# A helical minibinder against a C_GCAxxG_C_C family protein

This site on a C_GCAxxG_C_C family protein from Bacillota poses a problem of mixed chemistry. A small nonpolar patch of leucine, alanine and cysteine lies among charges of both signs, bordered by loops with exposed backbone. A binder has to cover the patch while compensating the polar groups that lose contact with water.

Target sequence: MTTRERCESAIRYRKNGANCAQSLLAAFADVMGITEAQAMAMGAGLGGGVRSGNICGAVNAPVMILGCACPEMAGSKAKAAEITKEFQRRFTERFRHLNCRELLAEKELQPTDTALELAVGDHCGLLIVSAAEILCGMIGEK

Starting binder, 94 residues: SLVEEYNEYLQYQIDKVQDAIDGLKNADGKDRKKARYELQAAVDHLEDLYEVFENEVEYRELNGEKLSKKDKKLRKEIKKRFKKKAKAGKKALQ

This is the structural model for those sequences.
């Protein structure tokens, strides 16, 4: 799937009631080798920064997806740390924060071109689109 | 305090929802679709922010932190303002 198609899929799940983590897990369920139902179940508790305002679901879900897409991650603690830190670096480069508390407190977030094309303007939607874009860049999807 | 910080954040978003309601009331023709989109986005943001606020308060309570009397009162006021504005925003979208 293309990056645009991943973003569209994630936003469709969000508009149908999914949280940030569920939206990304479902949009990348094929990469993970799981069903849509399993993706929704896995992500259900990750909303609202694991119900604590902490790590955003748009960070947690991508890290899980990377573990499935990057075989070296599962087999090496060092590679898992490296790949996870690279996602964090790309995400914080754009948003400066990993936690829902700070991310949702921002008055404005900058949309990407894809977010504008999809008419996504809310903070969680913008985070989802950006997370999917970062994921696609890291796993080599166009 | 945590509650005081969120009060500032939530009031800003409450005002944004009201601005979007007013924008929809004044919109005609092609501008109405954009105004509805902006109102929906503002309501979604307000609801997400309120959910995180309550989740964070509950998380701190699980860790043994208790709100001051001042912050308990403020939390109740925040809930009232949130419910009123979220309801108004959703009604305007109907």
């Amino acid at each position: 799937m293309t990056t645009r198609e991943r973003c569209e899929s994630a936003i469709r799940y969000r508009k149908n009631g999914a949280n940030c983590a569920q939206s990304l897990l479902a949009a990348f369920a094929d990469v993970m080798g799981i069903t849509e139902a399993q993706a929704m179940a896995m992500g259900a508790g990750l909303g609202g920064g694991v119900r604590s305002g902490n790590i955003c679901g748009a960070v947690n879900a991508p890290v899980m997806i990377l573990g499935c897409a990057c075989p070296e991650m599962a087999g090496s603690k060092a590679k898992a740390a490296e790949i996870t830190k690279e996602f964090q670096r790309r995400f914080t480069e754009r948003f400066r924060h990993l936690n829902c508390r700070e991310l949702l407190a921002e008055k404005e977030l900058q949309p990407t071109d894809t977010a504008l094309e999809l008419a996504v303007g809310d903070h969680c939607g913008l985070l989802i689109v950006s997370a999917a874009e970062i994921l696609c860049g890291m796993i080599g999807e166009k | 305090s945590l509650v005081e910080e969120y009060n500032e954040y939530l009031q800003y978003q409450i005002d944004k929802v009201q601005d979007a309601i007013d924008g929809l009331k004044n919109a005609d023709g092609k501008d109405r679709k954009k105004a509805r989109y902006e109102l929906q986005a503002a309501v979604d943001h307000l609801e997400d922010l309120y959910e995180v606020f309550e989740n964070e308060v509950e998380y701190r309570e699980l860790n043994g932190e208790k709100l001051s009397k001042k912050d308990k009162k403020l939390r109740k006021e925040i809930k009232k303002r949130f419910k009123k504005k979220a309801k108004a925003g959703k009604k305007a979208l109907q």

Helix 2 of the binder runs along the site, from target loop A119–D122 to target R51 and S52, while helix 1 meets target A105 and K107. Each variant is made from, and compared with, the best design so far, called the parent sequence. All structures here are computed models, and the effects on binding are estimates that no experiment has tested.

## The central patch and its flanking loops

Y9F, on helix 1, is predicted to be neutral. Phenylalanine rests against target A105 just as tyrosine does, which suggests that this contact has no need of the hydroxyl. A salt bridge also appears between binder K16 and target E108, without evident benefit. The parent sequence keeps Y9.

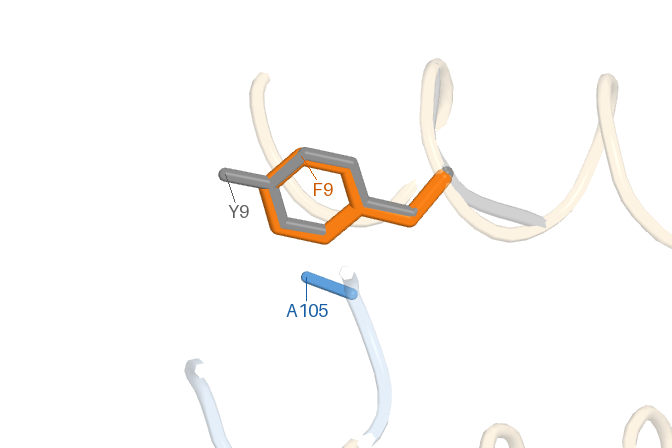
Y9F beside target A105, with the old side chain in gray, the new one in orange and the target in blue. The close-ups each come from a single predicted structure, whose polar contacts are dashed; the text follows the consensus of the predictions, so the two can differ.

Combining Y37I, H45Y and E51Y on helix 2 is predicted to diminish binding sharply. In the parent sequence, Y37 hydrogen-bonds to the backbone of target A119, V120 and G121, H45 bonds to the backbone of target L104, and E51 pairs with target R51. The variant cannot be placed reliably on the target. Disturbing so much polar pairing is a plausible cause, but no single substitution can be blamed, and none is kept.

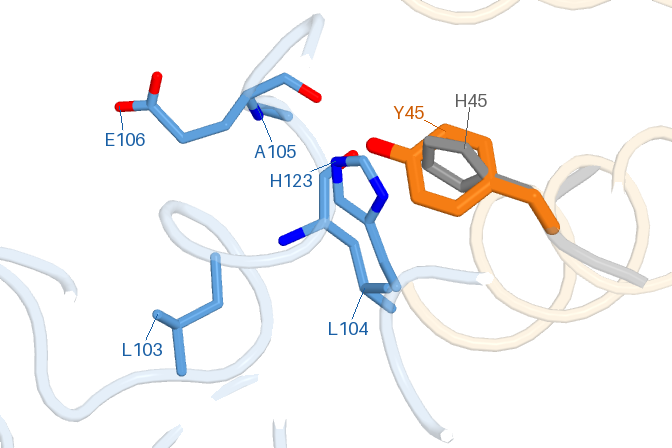
H45Y laid onto the parent sequence's pose, near target L104, E106 and H123.

Q13R on helix 1, together with N55Y on helix 2, is predicted to boost binding. Where glutamine only grazes target K107, arginine lies against it and donates hydrogen bonds to the backbone of target E106 and K107. Y55 keeps asparagine's contact with target R51, adds a hydrogen bond to it and reaches target G48. These gains apparently outweigh losing the Y37 bond to target G121 and the E51 salt bridge to target R51. Both substitutions enter the parent sequence, their separate contributions unknown.

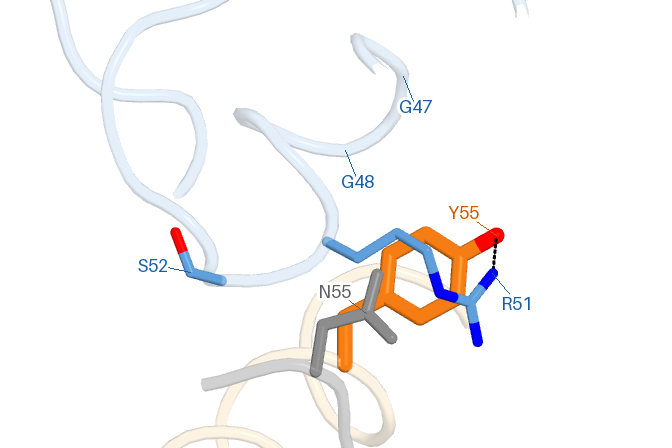
N55Y with target G47, G48, R51 and S52.

A variant carrying R13Y, L49R and Y59W is predicted to be strongly deleterious. Its bound position is uncertain, so only the old contacts offer clues. It replaces the arginine that bonds to target backbone, puts a charge where L49 meets nonpolar target L104, and enlarges the ring beside target S52. Any of these could contribute, and the parent sequence stands.

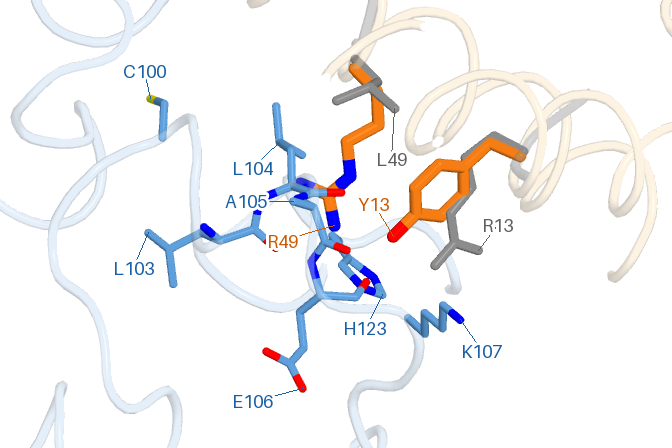
R13Y and L49R superimposed on the parent sequence's pose, with target L104, E106, K107 and H123.

## Around target H123 and the nearby backbone

H45N, in the middle of helix 2, is predicted to boost binding greatly. Histidine bonds to the backbone of target L104, whereas asparagine settles against target D122 and H123 and hydrogen-bonds to both the backbone and side chain of the latter. Binder R13 now bonds to target H123 and the L104 backbone, and Y37 regains its bond to target G121. R13 does lose its packing against target K107, as does D48 against target L104. The smaller amide probably both suits target H123 and makes room for the arginine. N45 is carried forward.

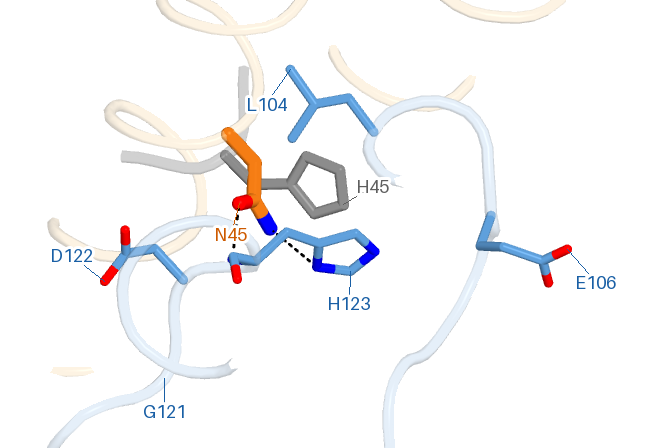
H45N among target L104, E106, D122 and H123.

On helix 1, R13K is predicted to be neutral. Lysine preserves the hydrogen bonds to target H123 and to the backbone of target L104 and E106. It gives up the backbone bond to target K107 and the packing against target H123, so those appear dispensable. R13 stays in the parent sequence.

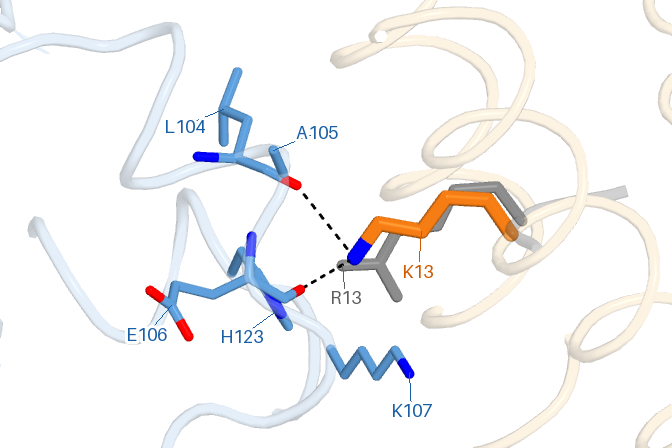
R13K with target L104, E106, K107 and H123.

At the same position, R13W is predicted to diminish binding severely. Tryptophan lies against target K107 and H123 but makes none of arginine's hydrogen bonds, and binder E56 loses contact with target G53. Covering this surface seems a poor substitute for reaching its backbone carbonyls with a flexible donor. The substitution is dropped.

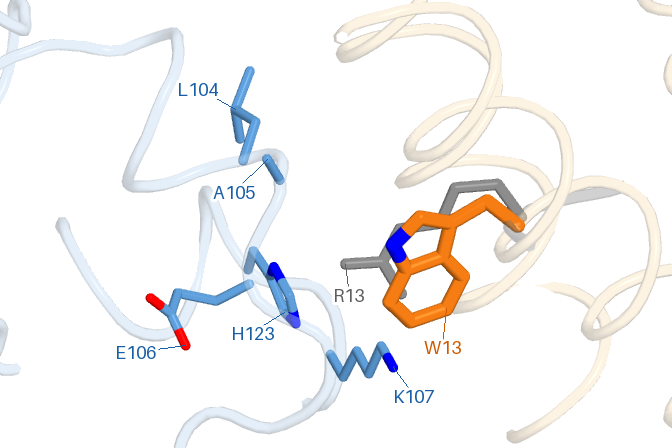
R13W with target L104, E106, K107 and H123.

Y37W and L49W together are predicted to be highly deleterious. W37 still touches target A119 but loses tyrosine's hydrogen bonds along target A119–G121. W49 only brushes target L104, against which leucine fits closely, and binder Y6 parts from target R101. Both larger rings thus make less contact, perhaps because their rigid shapes fit poorly. Their costs cannot be separated, and neither is kept.

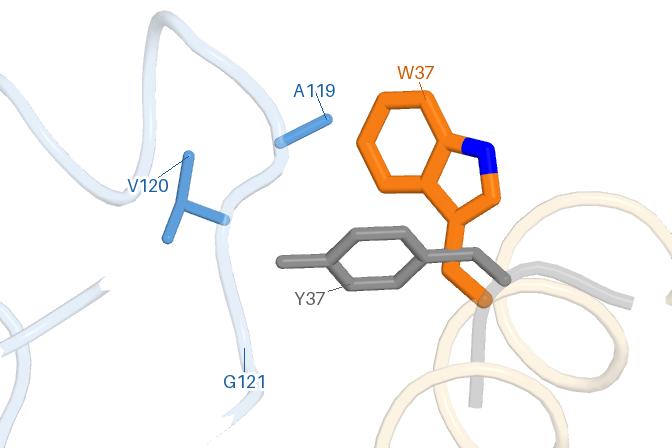
Y37W beside target A119, V120 and G121.

## The target loops at either end of helix 2

Pairing A41G with Y59R is predicted to diminish binding substantially. Glycine lacks the methyl group that meets target G121 and D122, and arginine finds no lasting partner in place of tyrosine's contact with target S52. The Y37 bond to target G121 also disappears. Lost packing at both ends may explain the result, along with glycine's tendency to destabilize helices. The parent sequence is unchanged.

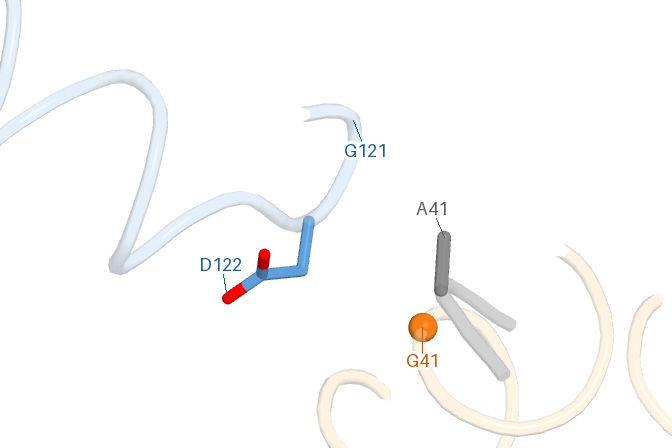
A41G next to target G121 and D122.

R13H with E58Q is predicted to be deleterious. Of arginine's hydrogen bonds, the shorter histidine retains only that to the backbone of target E106. Q58, on helix 2, makes glancing contact with target R51, where glutamate has no regular partner. Binder D48 and E56 also lose contact with target C124 and G53, respectively. Position 13 is the likelier cause, given R13W, though this pair does not isolate it. Neither substitution is retained.

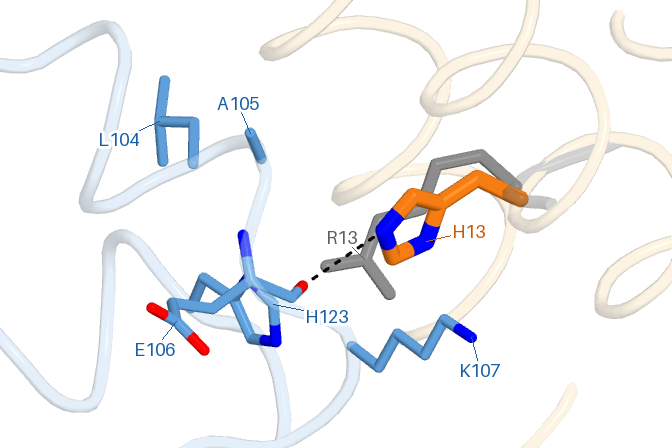
R13H with target L104, E106, K107 and H123.

The combination of A41I, Y55D and Y59T is predicted to be beneficial. I41 meets target G121 and D122 as alanine does, but with a larger nonpolar side chain. D55 trades tyrosine's hydrogen bond to target R51 and contact with target G48 for a salt bridge to that arginine. T59 stays against target S52 and adds a hydrogen bond to the backbone of target R51.

Elsewhere, binder E56 gains contact with target S52, while Y37 lets go of target V120. Short polar side chains seem to suit the target's arginine-bearing loop, although the credit belongs to the set. All three join the parent sequence.

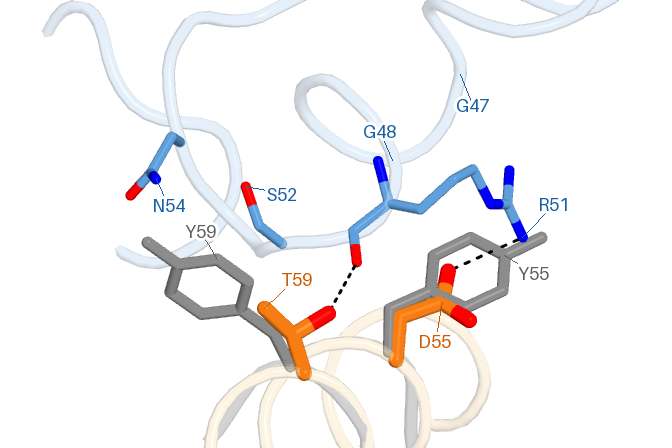
Y55D and Y59T with target G48, R51, S52 and N54.

## Target C100, L104 and the surrounding rim

Together, D48S, V52I and E65I are predicted to diminish binding markedly. On helix 2, serine loses aspartate's salt bridge to target R14 and hardly reaches target C124. I52 touches target L104 but, unlike valine, not target C100. Binder R13 also loses its bonds to target E106 and H123, and N45 its packing against target H123. Position 65, in a binder loop, has no persistent target contact before or after. The set is discarded.

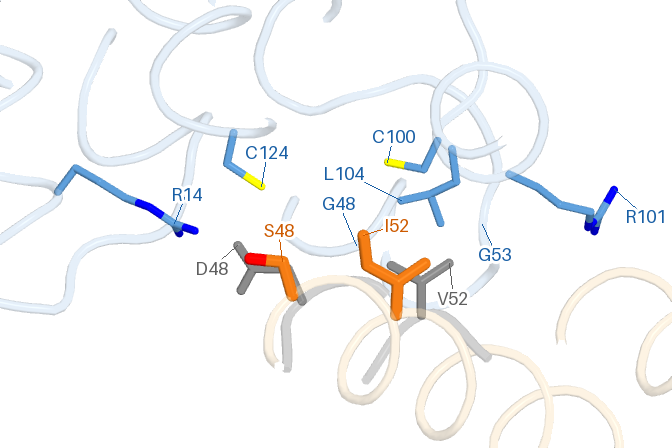
V52I and D48S with target R14, C100, L104 and C124.

V52I alone is predicted to be deleterious. Contact with target C100 is again lost, as are the same R13 and N45 interactions, even with D48 in place. New helix 1 contacts, including a salt bridge from K16 to target E108, do not compensate. One extra carbon may be enough to shift how the binder sits and disturb the network around target H123. Valine stays.

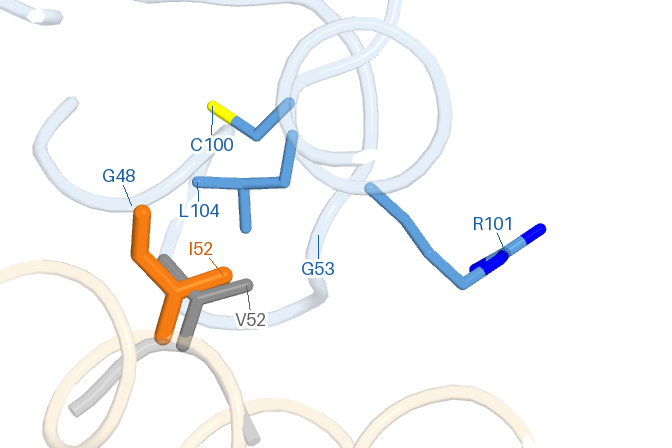
V52I near target G53, C100, R101 and L104.

A variant with I41L, L49Y and E51Y is predicted to diminish binding. L41 keeps the contacts with target G121 and D122, and Y49 extends from target L104 to A105. Y51, however, has no consistent partner, whereas E51 in the current parent sequence again forms a salt bridge with target R51. That charge pair is the most visible loss, though its effect is not isolated. None of the three is adopted.

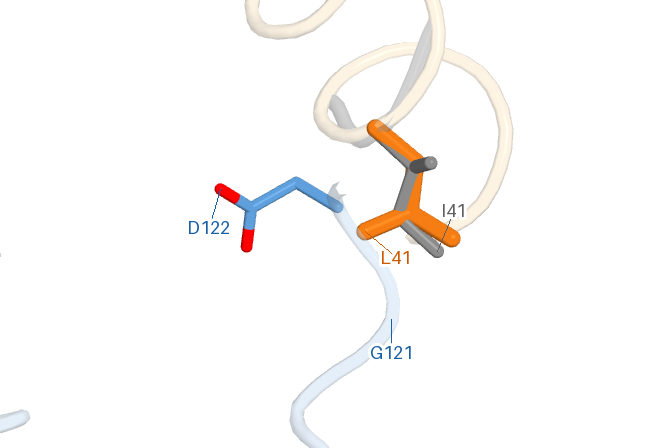
I41L beside target G121 and D122.

Y37L combined with V52I is predicted to be deleterious. Leucine has no hydroxyl to bond with the backbone of target A119 and G121, and it only skims the former. I52 again loses target C100, with the same disruption at binder R13 and N45. Since V52I alone fares comparably, the cost of Y37L is unclear. The parent sequence stands.

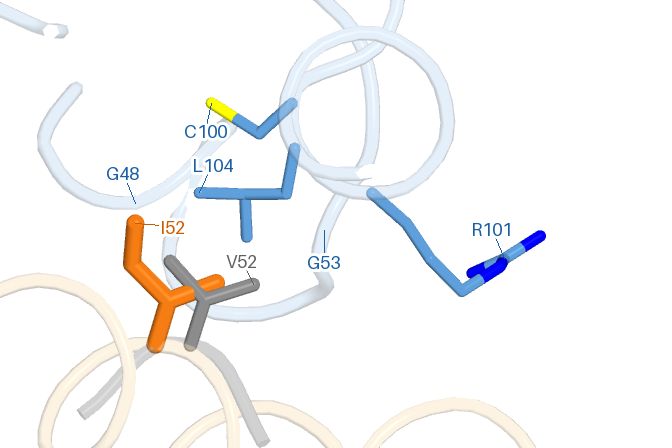
V52I with target G48, C100, R101 and L104.

Introducing Y9D, Y37V and L49I is predicted to diminish binding. D9 still meets target A105, and I49 adds that residue to its contact with target L104. V37 loses tyrosine's hold on the target loop altogether. Target R101 exchanges its salt bridge with binder E56 for one with binder E5, and D48 leaves target C124. The losses along helix 2 probably outweigh the gains, and the set is not kept.

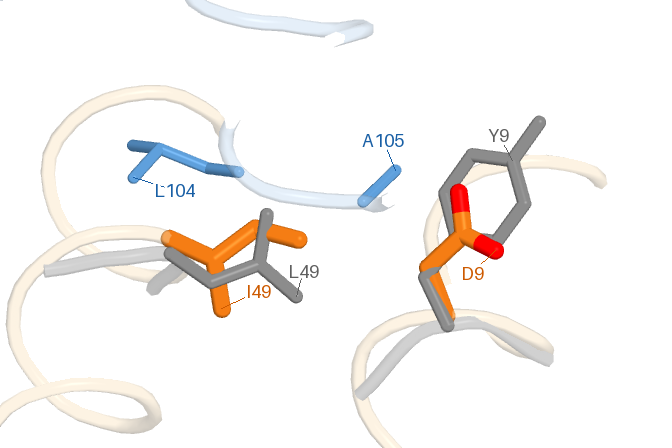
L49I and Y9D beside target L104 and A105.

D48S with V52I is predicted to be deleterious. The salt bridge to target R14 disappears, as do the R13 and N45 interactions lost in every I52 variant. Here isoleucine does retain target C100, so disruption around target H123 is the more consistent explanation for its cost. The decline is in the same range as for V52I alone, leaving the contribution of D48 unresolved. The contacts do not explain why the version that includes E65I fares worse. Neither substitution is carried forward.

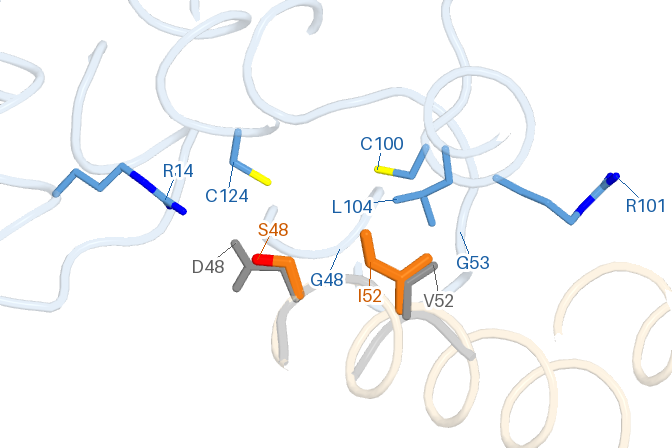
V52I and D48S among target R14, C100, R101, L104 and C124.

## The interface as a whole

The best design carries Q13R, A41I, H45N, N55D and Y59T relative to the start. Its interface is modeled with confidence, and it is predicted to bind far better than the starting binder.

Final sequence: SLVEEYNEYLQYRIDKVQDAIDGLKNADGKDRKKARYELQIAVDNLEDLYEVFEDEVETRELNGEKLSKKDKKLRKEIKKRFKKKAKAGKKALQ

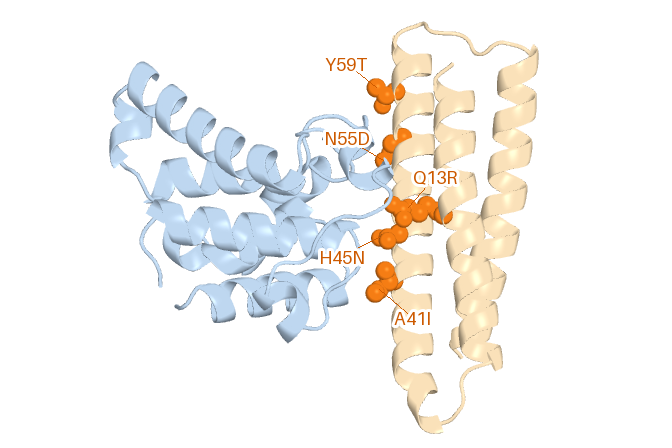
The final complex, with the target in pale blue, the binder in pale orange and side chains that differ from the start as orange spheres.

The predictions favor a polar network around target H123, built from a compact amide at binder position 45 and a long, flexible hydrogen-bond donor, arginine or lysine, at 13. Beside it, they favor modest aliphatic side chains over target L104, with V52 better supported than L49. At position 9, either tyrosine or phenylalanine serves against target A105.

Evidence for the rim comes from combined substitutions and is less specific. The favored design offers Y37 to the backbone of target A119 and G121, sets I41 against the same loop, and bonds T59 to the backbone of target R51. Its acidic side chains meet the target's arginines: D48 pairs with target R14, E51 and D55 with target R51, and E56 with target R101.

The predictions argue against aromatic residues at 13 and isoleucine at 52. More tentatively, they disfavor replacing Y37, placing glycine at 41, adding bulk or charge at 49, and removing the acidic partners of the target's arginines.